Designing a minibinder for a Bacteroidota glyoxalase

The target is glyoxalase from a Bacteroidota bacterium.

Target sequence: MNRTEDLLKLRPKLRRIKNELNSTLVEKFQNSTLRPILKFQHDLLMLVFHTCLIKNKILFENLSESEKESTLTQLFQKELAFRNQSLGIIIGLFTLEEYSHFAQEPGAYTKRITAMLKQRILSTYDLV

Starting binder: MKLDFDMSKLKKYSEKEIPLVEKYFVRYVENGGDLATLDLFTDEQWAIFDVFLKQYEEKYLNQ

All structures and binding effects here are computed predictions rather than laboratory measurements.

1. In the starting binder, the first template, R27 in helix 1 forms a salt bridge with target E65, and L53 in helix 2 grazes target R16. Does predicted binding survive R27M and L53Y intact? Result: Yes, and it improves greatly, making this variant the template. M27 only brushes target Q119 and Y53 has no lasting contact, while binder D39 switches its salt bridge from target R120 to R35. These contacts do not explain the gain.

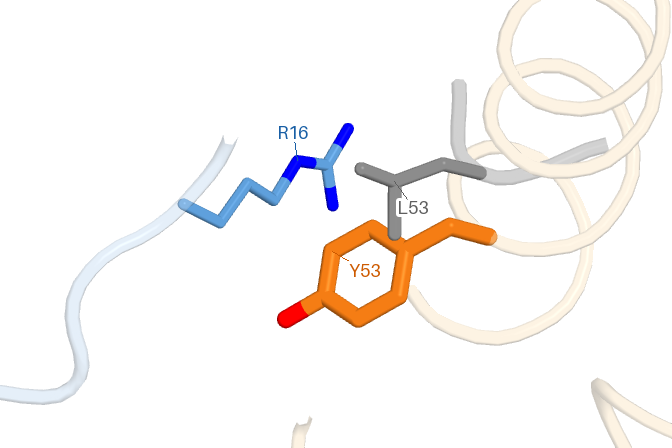
L53Y near target R16, with the old side chain gray, the new one orange and target residues blue. Here and below, any dashes link polar atoms that lie close in one sampled model; the description keeps to bonds found in a majority of the models.

2. Loop residue A36 rests on target R35; in helix 2, W46 lies against target R15 and R16, and F49 against R16. Judge the A36Q, W46Q, F49W variant: does predicted binding drop? Result: Yes, sharply. Q36 hydrogen-bonds to target R120 and the M116 backbone, but Q46 keeps only R15 and W49 has no partner. Lost aromatic packing may outweigh the new bonds.

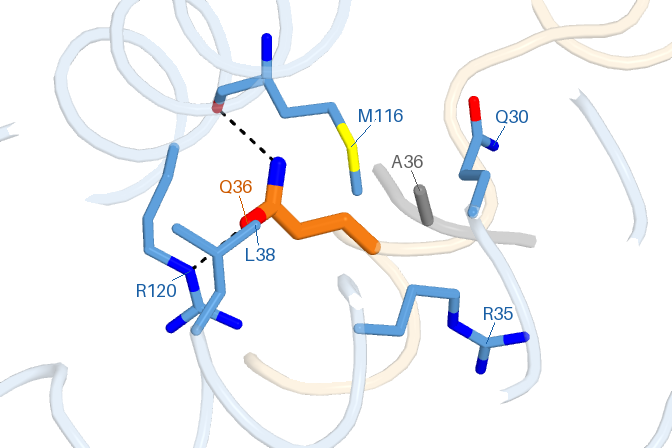
A36Q with target R35, M116 and R120.

3. L20 in helix 1 packs against target D126 and L127, while A36 and D39 meet target R35. Do L20M, A36R and D39N strengthen predicted binding? Result: No, it gets much weaker, with no reliable bound structure. Adding positive charge and removing negative charge beside an arginine is a plausible cause.

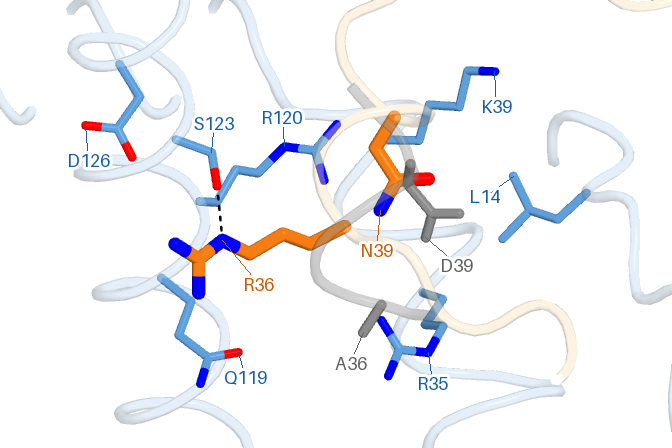
D39N and A36R with target R35, K39 and R120.

4. Y28 in helix 1 has no lasting target contact, and loop residue D34 grazes target K18 and Q30. Does modelled binding survive Y28F and D34F intact? Result: No, it weakens. F28 reaches target I17 and F34 lies on target Q30 and R35, so the added packing leaves the loss unexplained.

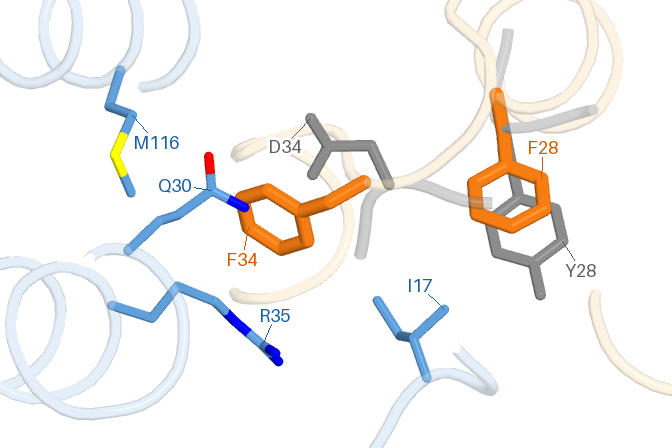
D34F and Y28F with target I17, Q30 and R35.

5. Loop residue G33 brushes target K18, W46 covers target R15 and R16, and D50 in helix 2 pairs with R16. Judge G33E, W46S and D50E: does predicted binding drop? Result: Yes, steeply. E33 finds no partner, S46 hydrogen-bonds to R15, and E50 keeps the salt bridge. Serine probably cannot replace tryptophan's broad surface.

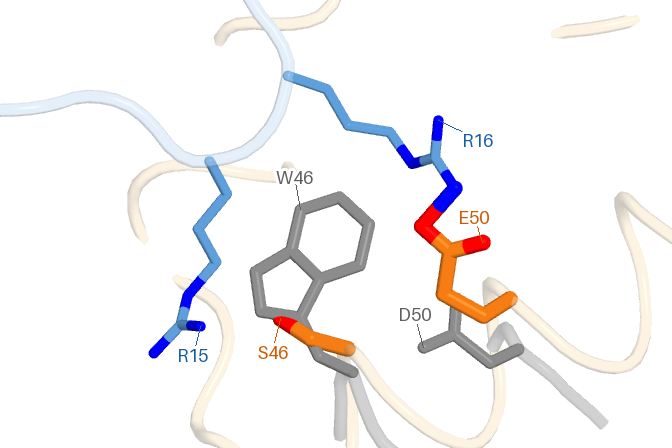
W46S and D50E with target R15 and R16.

6. Y24 in helix 1 hydrogen-bonds to target S123 and D126, loop residue L40 nestles against target R120, S123 and L127, and W46 covers target R15 and R16. Do Y24F, L40Q and W46Y strengthen computed binding? Result: No, it gets far weaker, and the placement is uncertain. Losing Y24's hydroxyl, making position 40 polar and shrinking W46 could each contribute.

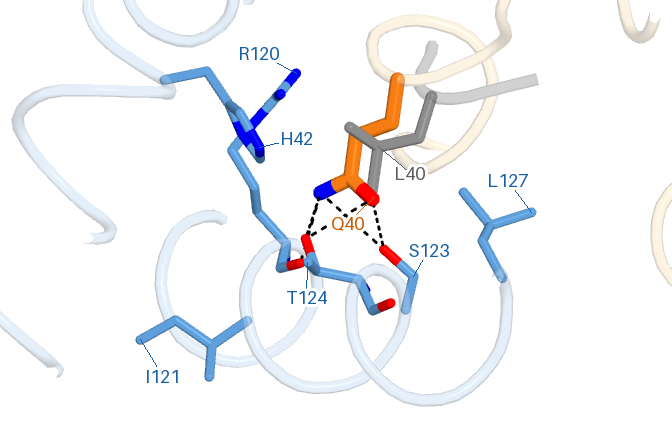
L40Q with target R120, S123 and L127.

7. L20 rests on target D126 and L127, while G33 and D34 skim target K18. Does predicted binding survive L20F, G33L and D34N intact? Result: No, it weakens severely, leaving no dependable complex. Bulkier side chains may crowd the interface or restrict the loop.

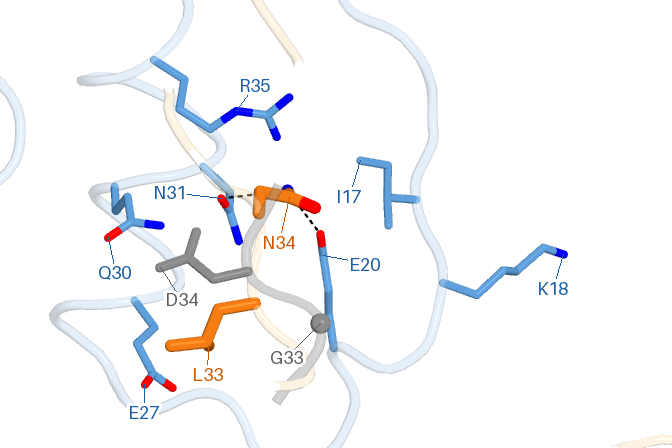
D34N and G33L with target K18, Q30 and R35.

8. L20 and L40 both touch target L127, and D43 in helix 2 forms a salt bridge with target R15. Judge L20M, L40N and D43E: does predicted binding drop? Result: Yes, heavily, with no trustworthy bound arrangement. Polar asparagine probably suits the L127 patch poorly, though its effect is not isolated.

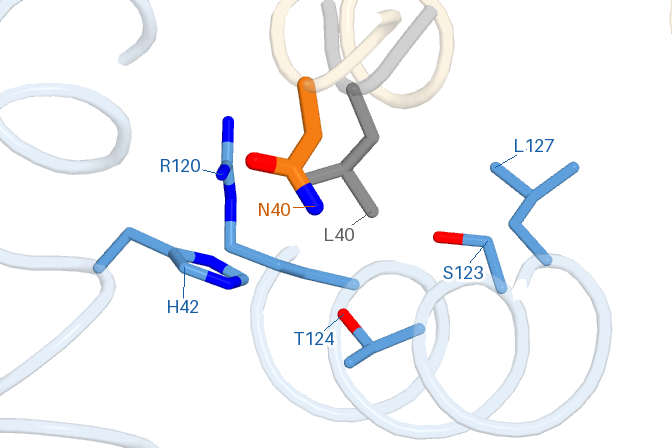
L40N with target H42, S123 and L127.

9. Neither L10, in a loop, nor Y28 holds a target contact. Do L10F and Y28F strengthen modelled binding? Result: No, it gets weaker. Neither phenylalanine engages the target, so contacts offer no explanation.

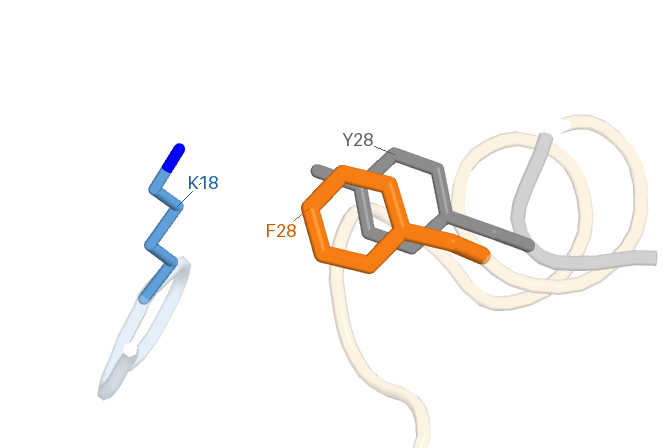
Y28F near target K18.

10. A36 rests on target R35, and Q45 in helix 2 grazes target L127. Does predicted binding survive A36K and Q45L intact? Result: No, it weakens greatly. K36 merely skims target Q30, and L45 has no lasting contact. Lysine may be repelled by R35.

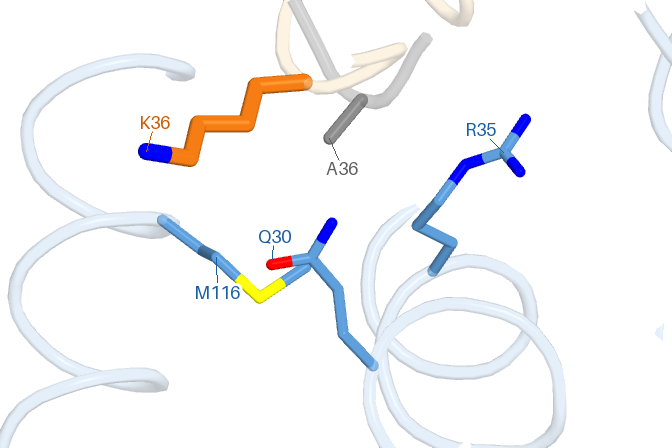
A36K with target Q30, R35 and M116.

11. Y28 lacks a regular partner, and A36 touches target R35. Judge Y28F with A36D: does computed binding drop? Result: Yes, it drops. F28 meets target I17, and D36 packs on target M116 and pairs with R35. Binder D39 loses its own bridge to R35, so the new one may simply be a trade.

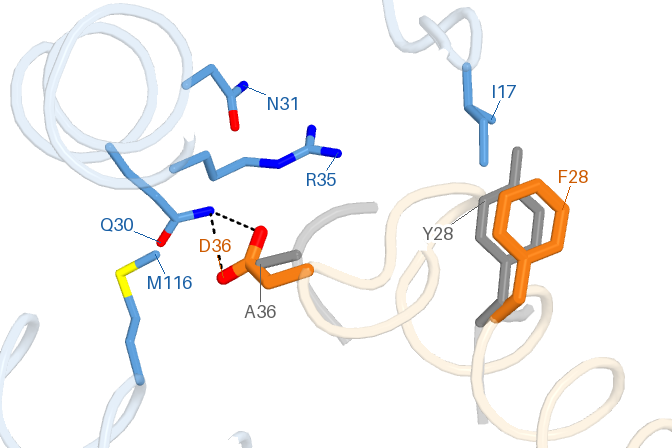
A36D and Y28F with target I17, R35 and M116.

12. A36 touches target R35, while D43 and D50 form salt bridges with target R15 and R16, respectively. Do A36K, D43Q and D50Q strengthen predicted binding? Result: No, it gets much weaker, without a credible bound structure. Each replacement makes the binder less negative, which likely suits these arginines poorly.

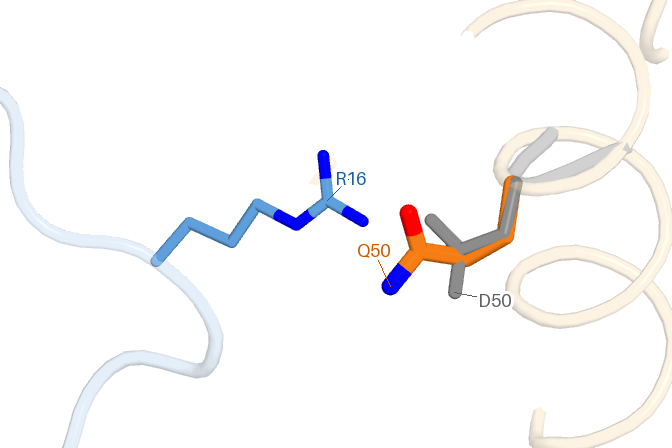
D50Q near target R16, with the variant overlaid on the template's pose.

13. Q45 brushes target L127, and D50 pairs with target R16. Does modelled binding survive Q45V and D50E intact? Result: No, it weakens sharply, and the complex is uncertain. Charge is preserved, so glutamate's extra length or valine's low helix preference may be responsible.

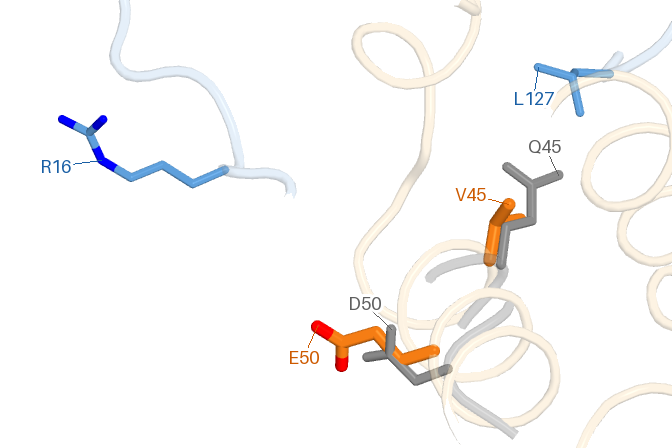
D50E and Q45V with target R16 and L127.

14. Y28 and loop residue L38 have no lasting target contacts, and D34 skims target K18 and Q30. Judge Y28F, D34F and L38S: does predicted binding drop? Result: No, it climbs greatly, and this variant becomes the template. F28 packs against target I17 and E20, and F34 against target Q30 and R35. S38 and the binder's A36 backbone hydrogen-bond to R35, while binder G33 bonds backbone to backbone with target L21. Only L38S separates this from variant 4, so serine makes the difference alongside these phenylalanines, perhaps by letting the loop settle around R35.

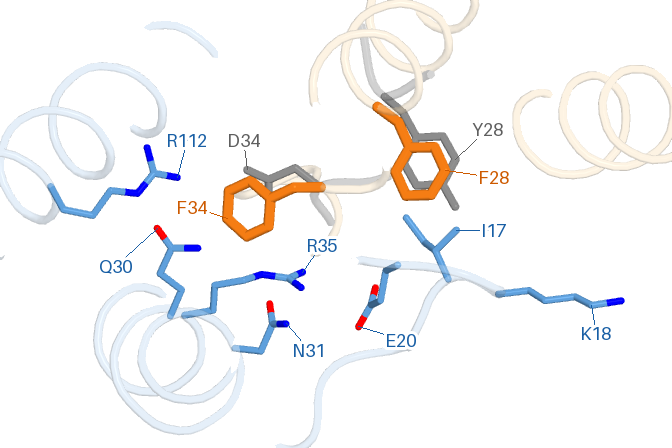
D34F and Y28F with target I17, E20, Q30 and R35.

15. G33 now bonds to the backbone of target L21, and L40 lies on target S123 and L127. Do G33A and L40V strengthen predicted binding? Result: No, it gets far weaker, with no reliable placement. Alanine may disturb the backbone pairing, or valine may be too short.

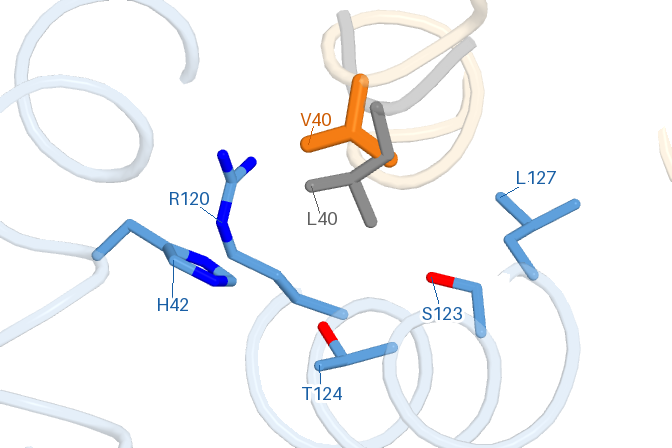
L40V with target S123, T124 and L127.

16. Loop residue K9 and helix 2 residues D43 and V51 have no lasting target contacts in this template. Does computed binding survive K9E, D43E and V51I intact? Result: Yes, it is about the same, and the template stays. The new side chains also lack contacts, which probably explains the tolerance.

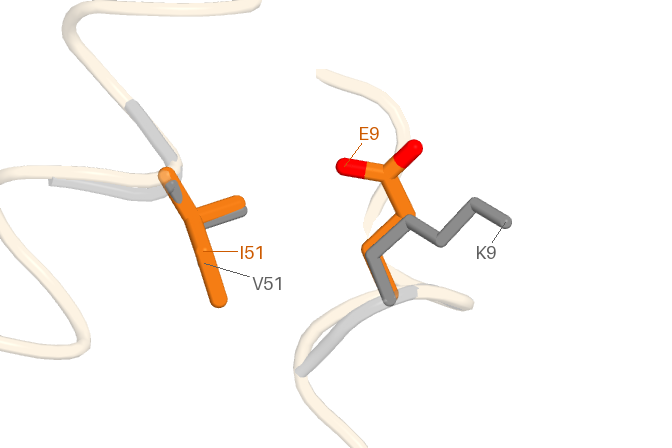
K9E and V51I, with no target residue close enough to draw.

17. Binder E17 in helix 1 has no regular partner, and A36 bonds through its backbone to target R35. Judge E17Q with A36D: does predicted binding drop? Result: No, it holds about steady, and the template stays. Q17 makes no lasting contact, while D36 packs against R35 and target M116. Binder L35 now makes a backbone bond to R35, perhaps compensating for the one A36 made.

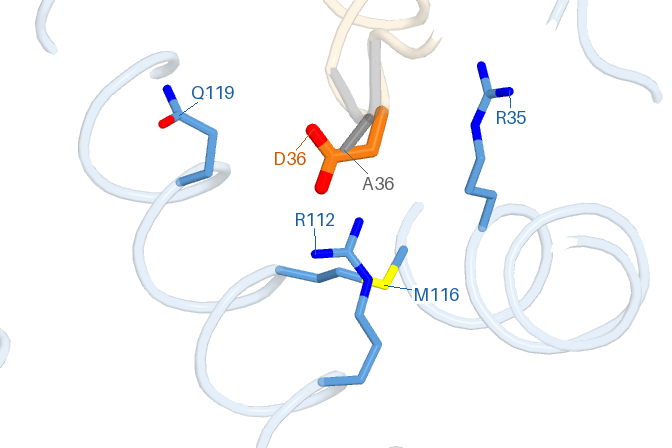
A36D with target R35 and M116.

The best design is variant 14, which carries R27M, Y28F, D34F, L38S and L53Y and is predicted to bind far better than the start.

Final binder: MKLDFDMSKLKKYSEKEIPLVEKYFVMFVENGGFLATSDLFTDEQWAIFDVFYKQYEEKYLNQ

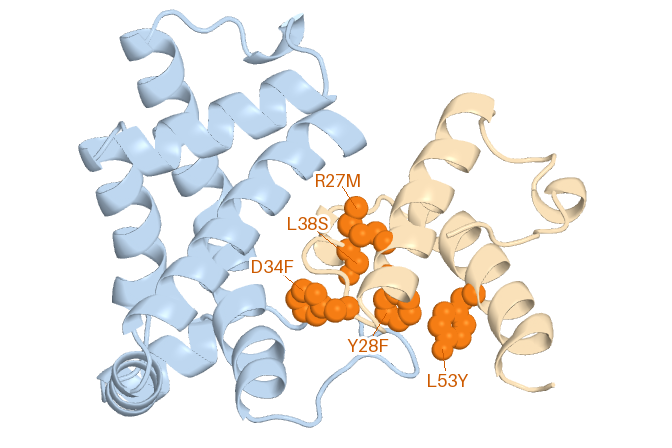
The final complex, with the target pale blue, the binder pale orange and side chains that differ from the start as orange spheres.

Because the replacements came in groups, most preferences at single positions are inferences. At the target helix bearing S123, D126 and L127, the predictions favor hydrophobic binder residues L20, L40 and F41, hydrogen bonds from Y24 and T37, and a salt bridge from K23. Around target R35, they favor a loop with glycine at 33, phenylalanine at 34, alanine or aspartate at 36 and serine at 38, with D39 pairing with nearby target R120.

Along the target loop from R15 to E20, the final model favors aromatic binder residues and acidic partners for the positive charges. F28, W46, F49 and Y53 gather on target I17, Y53 also hydrogen-bonds to target N19 and the K18 backbone, and D50 and E57 pair with target R15 and K18, respectively.

The predictions argue against positive charge at binder position 36, polar or shorter side chains at 40, smaller ones at 46, and replacing L20, G33 or D50.